# Predicted effects of substitutions in a minibinder against a HEPN domain-containing protein

A single tryptophan stands out at the site studied here, on the surface of a HEPN domain-containing protein from Pseudomonadota; the sequence shown may be one domain of it.

Target sequence: MTADSTPKHEIATELLEWAIHAFLSGSAYYSALHLAGAAEEIFAVYLRAPEHNLTPSVKSFTEGFLRISQPADDVERVKLEKWVIDRMNAPRNSVKHKKGHQDNFVEFNAEEESAEVINRAISNYFQLLGRLPLRILASIADFDAVRRVPCE

That tryptophan is W83. Around it the site is mostly helical, with a greasy strip formed by F61, F65, I68 and M88, and a further aromatic, F126, some distance along. Charged residues frame these patches: R67 and R87 are basic, while E113, E116 and D144 are acidic.

The binder is an 85-residue minibinder of five helices.

Starting design: MDAIKLIKKLEKIDDEFLREFIFQIGRSYRNEEEVEKFFAKFLGPPLKEELKEKGDKEKVEKLKEKEKNQAEKVIKILEEVKEEE

This is the structural model for those sequences.
């Protein structure tokens, strides 16, 4: 092809790989958060496509949270659902933009928030594995090796 | 626990939404205290706003109790998944 034509799932895979590299560096968590957020979002649109009709991690997680929380009525459920989704997406969105003169700081744990977004992107990636020609990301094993797990 | 191994263990849970919820929690948190902090993360700002507007200490304590109960439910599920090696 004389014009470059790159499938967006290849772009998302590269973004996820470099999000993991940034995270593992120990000093680039905001980069990891941004890159993983972009990968998560691209994979999510693929998941929702009619030919797959699958549910992105952020939506499935929120539904699972609601099943454990058991809000008392539909009004509480809608409010909680919106809050959970907004809370999950806020760190990702806040590193993209400065929303006016008073928006000068972020006040979250960048390591923890970037790890959470990477985990959602990984879940979306795995749901698409075998449905799209995604390359295998060896770096996921490296990420798993450093992530906290229950200790005995 | 690596992602593929945990996904395989969770296949026996018939609820896809609960599977994803437990997958994310199981990869992120090591103990009940960390899971409780996770639930507080989603209730923290509403707790602050409610305290500011209403000053209702009873609601704050009820929310904290709810967080603990939710964390206990999640920990029990994780323990059952791990024991079914």
């Amino acid at each position: 092809m004389t014009a470059d034509s790159t499938p967006k799932h290849e772009i998302a895979t590269e973004l996820l790989e470099w999000a993991i590299h940034a995270f593992l560096s120990g000093s680039a968590y905001y980069s990891a958060l941004h890159l993983a957020g972009a990968a998560e979002e691209i994979f999510a649109v693929y998941l929702r496509a009619p030919e797959h009709n699958l549910t992105p991690s952020v939506k499935s997680f929120t539904e699972g949270f609601l099943r454990i929380s058991q809000p008392a009525d539909d009004v509480e459920r809608v409010k909680l659902e919106k809050w959970v989704i907004d809370r999950m997406n806020a760190p990702r969105n806040s590193v993209k933009h400065k929303k006016g003169h008073q928006d000068n700081f972020v006040e979250f744990n960048a390591e923890e928030e970037s790890a959470e977004v990477i985990n959602r992107a990984i879940s979306n990636y795995f749901q698409l594995l075998g449905r799209l020609p995604l390359r295998i990301l060896a770096s996921i094993a490296d990420f798993d090796a450093v992530r906290r797990v229950p200790c005995e | 626990m690596d992602a593929i191994k945990l996904i395989k263990k969770l296949e026996k849970i018939d609820d896809e939404f609960l599977r994803e919820f437990i997958f994310q929690i199981g990869r992120s948190y090591r103990n009940e205290e960390e899971v409780e902090k996770f639930f507080a993360k989603f209730l923290g700002p509403p707790l602050k706003e409610e305290l500011k507007e209403k000053g209702d200490k009873e609601k704050v304590e009820k929310l904290k109790e709810k967080e603990k109960n939710q964390a206990e439910k999640v920990i029990k599920i994780l323990e059952e998944v791990k024991e079914e090696e």

In the starting model, binder helices 1, 2 and 3 supply most of the contacts. Helix 1 lies against F126, helix 2 runs past S57, F61 and N119, and helix 3 covers F65 and R87. Both the structures and the direction of every binding change are computational predictions, and no measurement has confirmed them. Each trial is compared with the template, meaning the best design up to that point.

## Trials

Trial 1. The substitutions are E20D + L47E, in binder helices 2 and 4. Together they are predicted to be strongly deleterious, and the template stays as it was. In the template, E20 hydrogen-bonds to the target's S57 and S123 and lies against S57, S60 and F61, whereas L47 has no lasting contact with the target. The variant's binding mode is not predicted reliably, so its new contacts cannot be read. The shorter acid may reach the serines less well, but the pair does not separate the two effects.

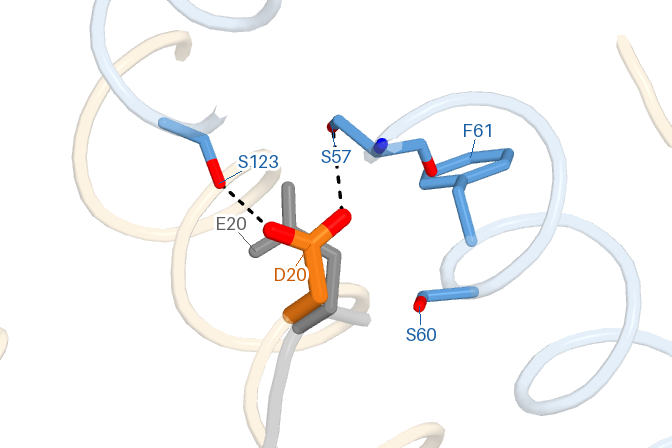
Close-up of E20D, with the old side chain in gray, the new one in orange and target residues S57, S60, F61 and S123 in blue. Dashes in these pictures mark polar contacts in a single prediction; the text follows the consensus of the predictions, so the two can differ.

Trial 2. The substitutions are D15R + K82H, in the loop after helix 1 and in helix 5. Predicted affinity is lower, and the template is kept. D15 forms a salt bridge with the target's R67; R15 makes no lasting contact. K82 only grazes P150, and H82 loses even that. Elsewhere, the binder's F17 leaves S60 and K41 leaves R87, while F42 gains F61. A likely reason is charge: arginine at position 15 would repel R67 rather than pair with it.

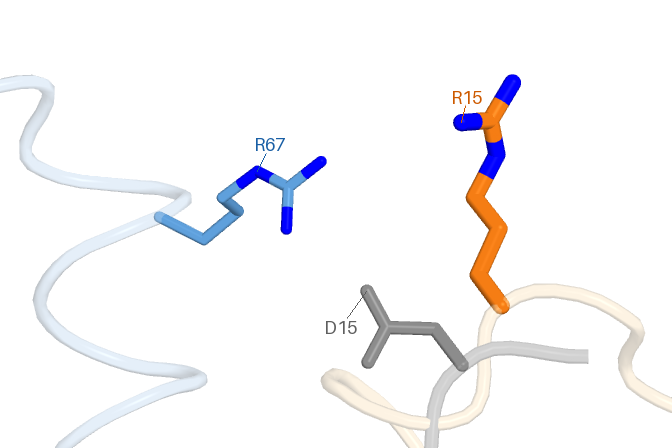
Close-up of D15R beside target residue R67.

Trial 3. The substitution is F17I, in helix 2. It is predicted to weaken binding greatly, so the template does not change. F17 rests against the target's S60 and E63. No trustworthy placement is predicted for the isoleucine variant, which leaves the new contacts unknown. Isoleucine is smaller and lacks the aromatic ring, so it may cover this patch poorly.

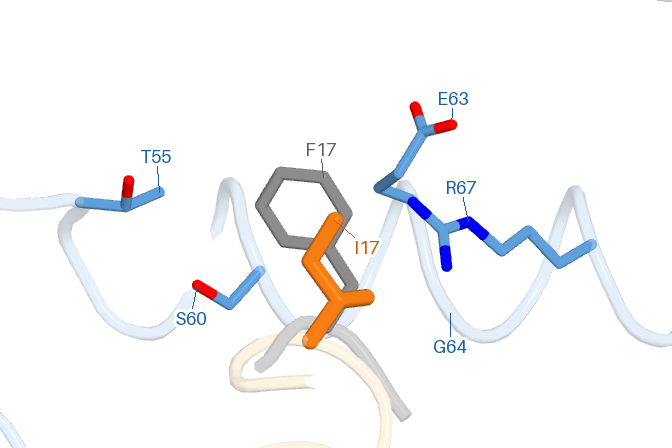
Close-up of F17I with target residues T55, S60, E63, G64 and R67.

Trial 4. The substitution is P46V, in helix 4. It is predicted to be highly deleterious; the template remains in place. P46 sits against the target's W83, next to P45, which touches the same tryptophan. The model of the variant is too uncertain to show what V46 does. Valine is greasy too, so the loss may come from giving up proline's rigid ring.

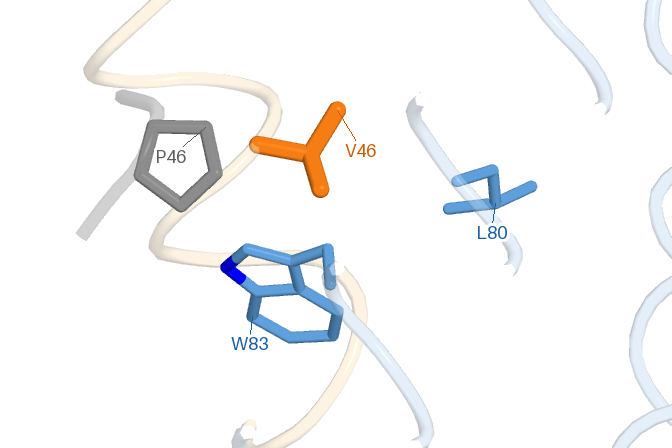
Close-up of P46V with target residues L80 and W83.

Trial 5. The substitution is E34R, in helix 3. Predicted affinity is much lower, and the template is retained. E34 has no lasting contact with the target, and the variant has no dependable predicted pose, so contacts do not explain the result. One possible factor is charge, since the target's basic R147 and R148 lie in this neighbourhood and an added arginine would be unwelcome there.

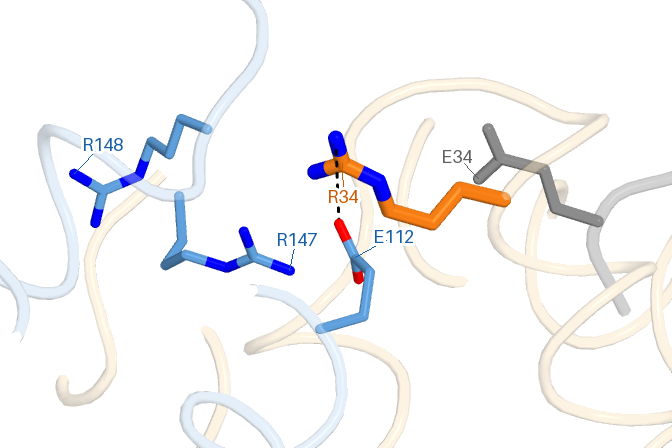
Close-up of E34R with target residues E112, R147 and R148.

Trial 6. The substitutions are A3G + D15S, in helix 1 and the loop that follows it. The pair is predicted to weaken binding severely, and the template carries on unaltered. A3 touches the target's F126, and its backbone hydrogen-bonds to D144; D15 holds the salt bridge with R67. The variant's pose is unreliable, so the fate of these contacts is unclear. Serine carries no charge to pair with R67, and glycine has no side chain to offer F126; either change could contribute.

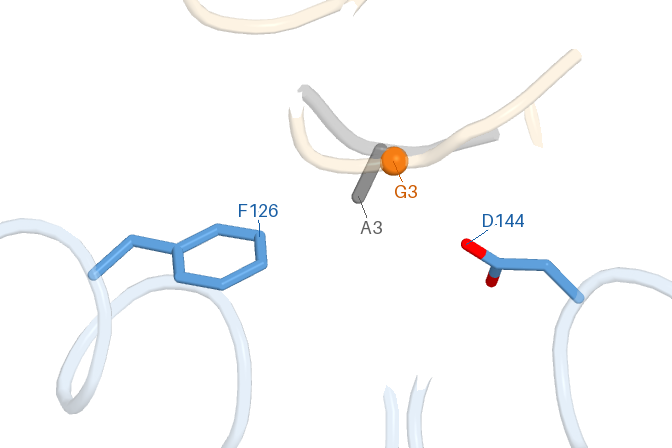
Close-up of A3G with target residues F126 and D144.

Trial 7. The substitutions are S28L + R30E, at the end of helix 2 and in the next loop. The pair is predicted to be beneficial and becomes the new template. S28 merely grazes the target, while L28 lies against A115 and E116, and its backbone hydrogen-bonds to R147. R30 sits near the like-charged R148 and against P150; E30 makes only glancing contacts with R147 through P150. The binder's Q24 also gains hydrogen bonds to S57 and N119. Added greasy contact and relieved repulsion may both help, but their shares are not separated.

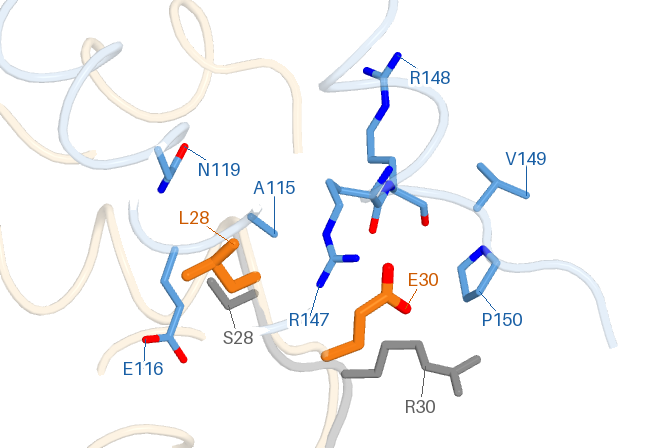
Close-up of S28L + R30E with target residues A115, E116, N119, R147, R148, V149 and P150.

Trial 8. The substitution is F38M, in helix 3. It is predicted to strengthen binding, and M38 is carried forward in the template. F38 lies against the target's F61 and F65; M38 keeps only F65. Two neighbours make up ground: the binder's F42 now reaches F61, and K73 settles on I68. Methionine is slimmer and more flexible than phenylalanine, which may let the surrounding side chains fit better.

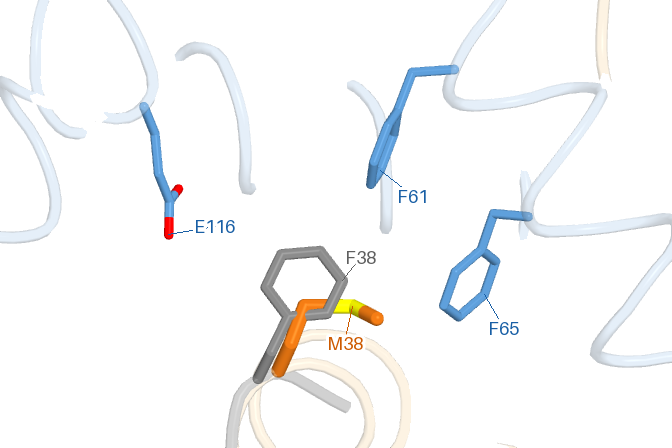
Close-up of F38M with target residues F61, F65 and E116.

Trial 9. The substitutions are F42Y + Q70N, in helices 3 and 5. Predicted affinity is higher, and both changes enter the template. Y42 keeps its contacts with the target's F65, V84, R87 and M88, and the backbone hydrogen bond to W83, but gives up F61. Q70 hydrogen-bonds to the backbone of S69; N70 instead bonds to the S69 side chain, and still touches I68. The binder's K66 gains S69, and E20 loses F61. Tyrosine keeps the aromatic ring and adds a polar hydroxyl, which may suit this mixed greasy and charged surface, though Q70N could equally matter.

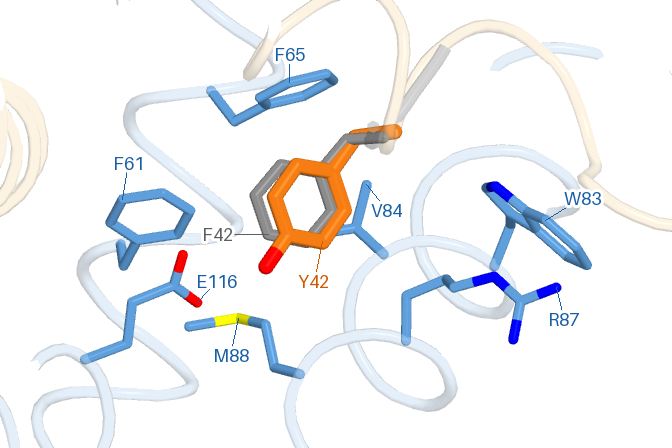
Close-up of F42Y with target residues F61, F65, W83, V84, R87, M88 and E116.

Trial 10. The substitutions are I7K + P45E, in helix 1 and in the loop before helix 4. The pair is predicted to be neutral, and the template stands. K7 keeps the contact with the target's F126 and adds a hydrogen bond to S123. P45 leaves W83, and E45 only brushes R87. The binder's D2 also comes to rest against D144. The new polar contact may offset the lost one at W83.

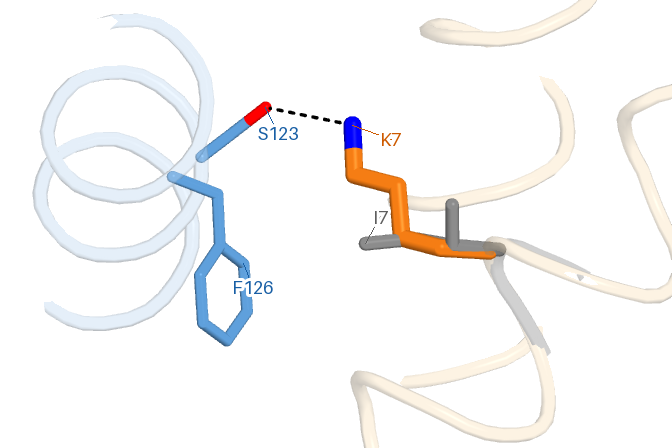
Close-up of I7K with target residues S123 and F126.

Trial 11. The substitutions are E20D + V35I, in helices 2 and 3. They are predicted to be strongly deleterious together, and the template is not replaced. E20 bonds to the target's S57 and S123 and lies against S57 and S60; V35 has no lasting target contact. The variant again lacks a reliable pose. The shorter acid at position 20 is a plausible cause, but V35I is not tested separately.

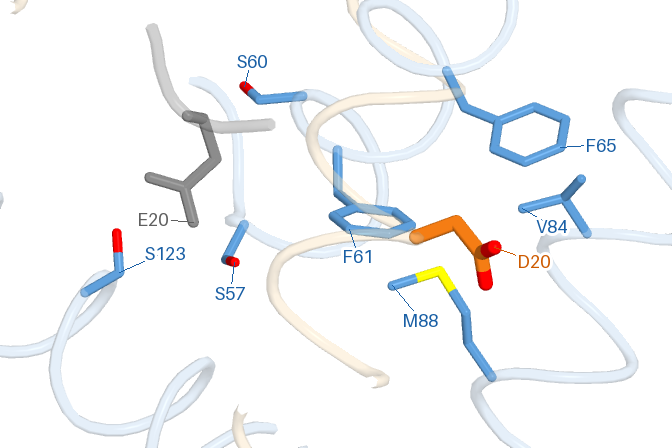
Close-up of E20D, the variant laid onto the earlier design's pose, with target residues S57, S60, F61, F65, V84, M88 and S123.

Trial 12. The substitution is K57F, in helix 5. It is predicted to make no real difference, and the template is left alone. Neither K57 nor F57 has a lasting contact with the target. The side chain probably lies too far from the interface to matter.

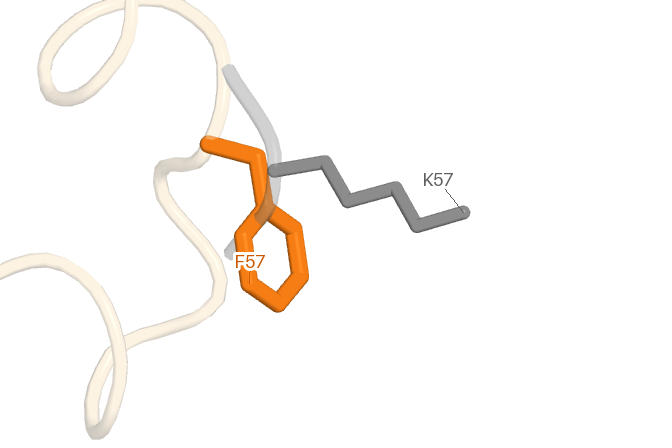
Close-up of K57F, where no target residue is close enough to be drawn.

Trial 13. The substitutions are Y42F + K73P, in helices 3 and 5. They are predicted to weaken binding, and the template is unchanged. F42 retains the tyrosine's contacts and regains the target's F61. K73 hydrogen-bonds to the backbone of I68, and P73 loses that link. Gains by the binder's M1, D2 and Q24 do not make up the difference. Proline fits poorly within a helix, which may explain part of the loss; removing the tyrosine hydroxyl may explain the rest.

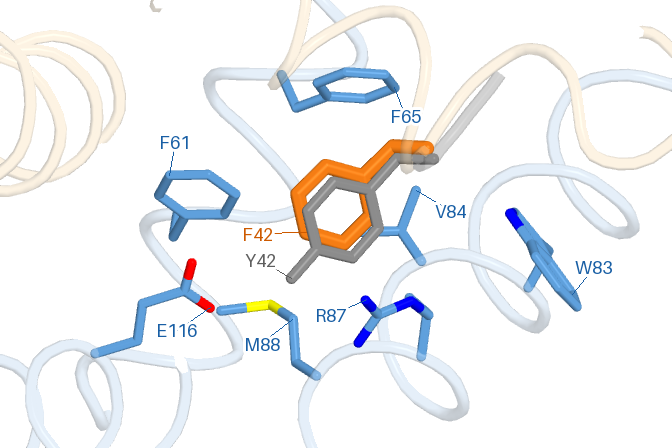
Close-up of Y42F with target residues F61, F65, W83, V84, R87, M88 and E116.

Trial 14. The substitutions are E20D + K73R, in helices 2 and 5. Predicted affinity falls sharply, so the template holds. D20 bonds to the target's S60 and no longer reaches S57 or S123. R73 keeps the bond to the I68 backbone and adds one to Q70. At the far end, the binder's A3 loses its backbone bond to D144 and I4 leaves F126. The shorter acid seems the likelier culprit, as position 73 gains contact.

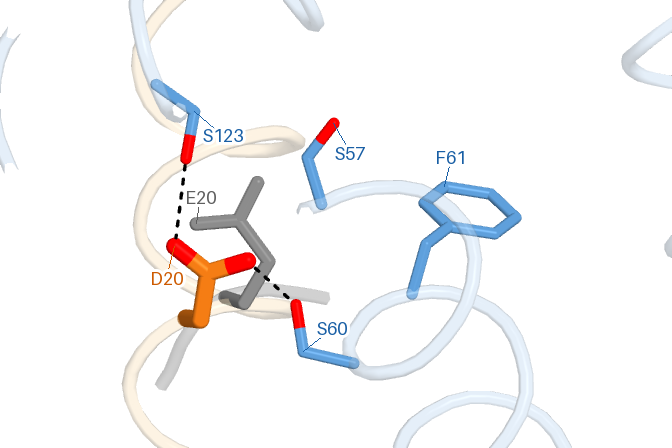
Close-up of E20D with target residues S57, S60, F61 and S123.

Trial 15. The substitutions are P45E + K73R, in the loop before helix 4 and in helix 5. This pair is predicted to be neutral, and the template persists. E45 gives up the target's W83 without a lasting replacement, while R73 keeps its bond to the I68 backbone and also lies against I68. The added contact may balance the lost one.

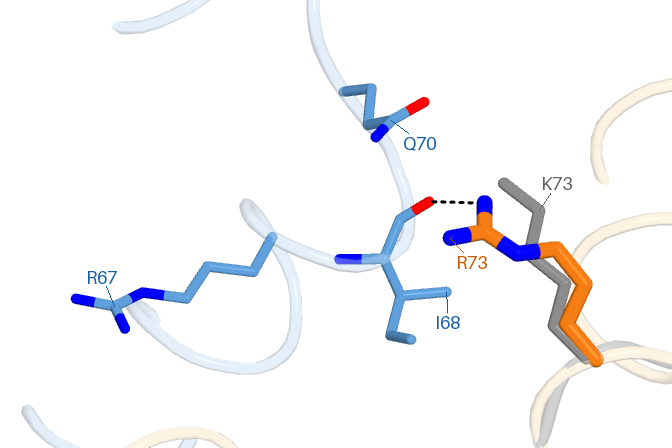
Close-up of K73R with target residues R67, I68 and Q70.

Trial 16. The substitution is K73R alone, in helix 5. Predicted affinity is essentially the same, and the template is kept. R73 trades the hydrogen bond to the target's I68 backbone for contact with I68 itself. The binder's E20 gains F61, while F17 leaves T55 and R67. Both side chains are long and positively charged, which may be why they are interchangeable here.

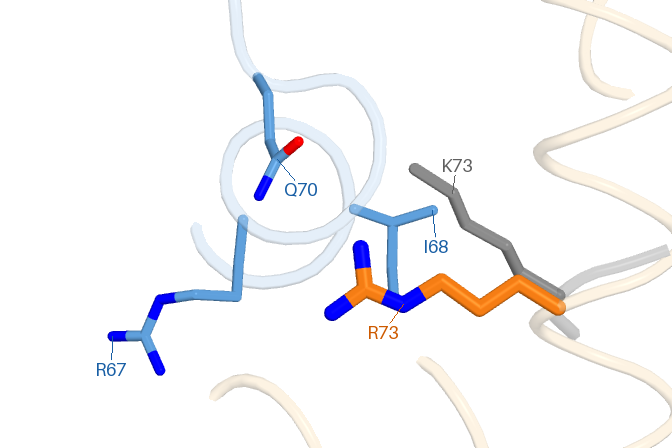
Close-up of K73R with target residues R67, I68 and Q70.

Trial 17. The substitutions are E20Y + G44V, in helix 2 and in the loop after helix 3. The pair is predicted to be severely deleterious, and the template does not move. Y20 loses the target's S57, S60 and S123 and rests on Q127 instead; G44 only grazes W83, and V44 does no better. The binder's E16 gains bonds to T55, but A3 and I7 lose D144 and F126. Tyrosine is bulky and lacks the acid's charge, so it may not fit among the serines.

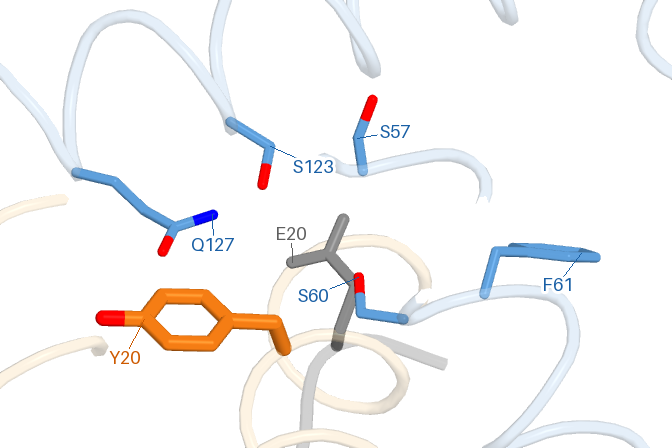
Close-up of E20Y with target residues S57, S60, F61, S123 and Q127.

Trial 18. The substitutions are I25R + Y42M, in helices 2 and 3. They are predicted to weaken binding drastically, and the template survives. I25 sits against the target's F61; Y42 covers F65, V84, R87 and M88. The variant's pose cannot be trusted. Placing a charged arginine against a phenylalanine is a plausible problem, as is losing the aromatic ring at position 42.

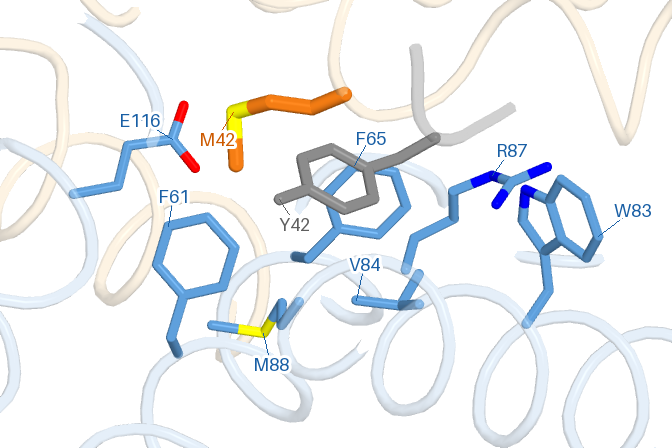
Close-up of Y42M, the variant laid onto the earlier design's pose, with target residues F61, F65, W83, V84, R87, M88 and E116.

Trial 19. The substitution is E20D alone, in helix 2. It is predicted to be strongly deleterious, and the template stays. D20 keeps hydrogen bonds to the target's S57 and S123 and contact with S60, but no longer lies against S57. The binder's Q24 loses all its contacts with N119. The shorter side chain may shift helix 2 slightly, at a cost to its neighbour.

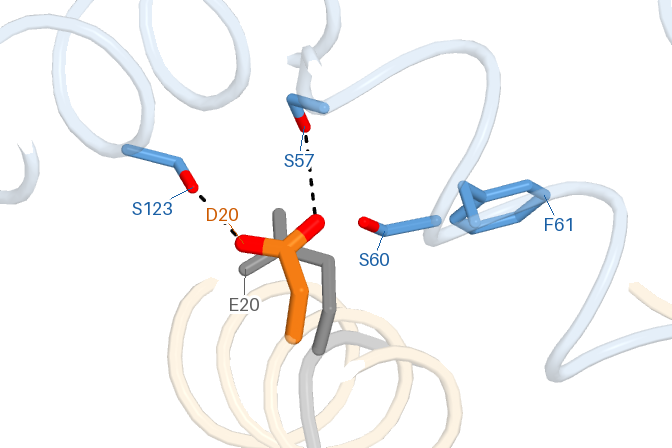
Close-up of E20D with target residues S57, S60, F61 and S123.

## Final design

The best design is the template set in trial 9, carrying S28L + R30E + F38M + F42Y + Q70N. Its predicted affinity is far higher than that of the starting design, and its modelled interface is confident.

Final design: MDAIKLIKKLEKIDDEFLREFIFQIGRLYENEEEVEKMFAKYLGPPLKEELKEKGDKEKVEKLKEKEKNNAEKVIKILEEVKEEE

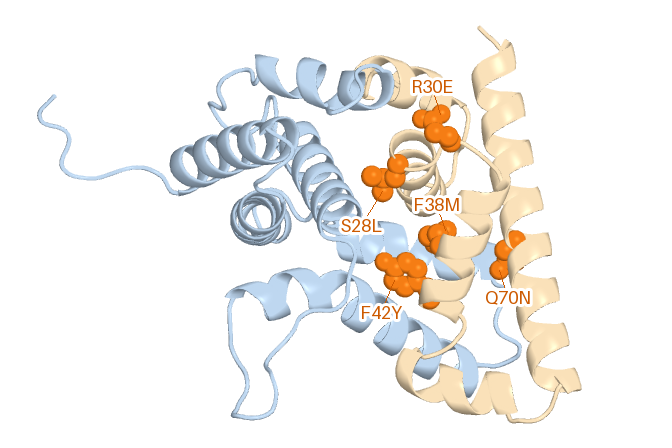
The whole final complex, with the target in pale blue, the binder in pale orange and the side chains that differ from the start as orange spheres.

## What this target wants from a binder

The predictions favor a glutamate at position 20, beside the target's S57 and S123. Aspartate alone is costly there, and tyrosine fares badly in a pair. Position 17 favors phenylalanine over isoleucine against S60 and E63. At W83, P46 matters, whereas P45 tolerates glutamate in two pairs.

Facing F65, methionine is preferred to phenylalanine at position 38. Tyrosine looks best at position 42, although every test there came with a second substitution. L28 and E30 are favored as a pair near E116 and R148. An acid at position 15 suits R67, again with partners clouding the evidence.

Position 73 accepts lysine or arginine; proline there is doubtful. Position 57 appears free to vary. What the predictions advise against is arginine at position 34, and probably arginine at positions 15 and 25, where it would meet R67 or the greasy F61.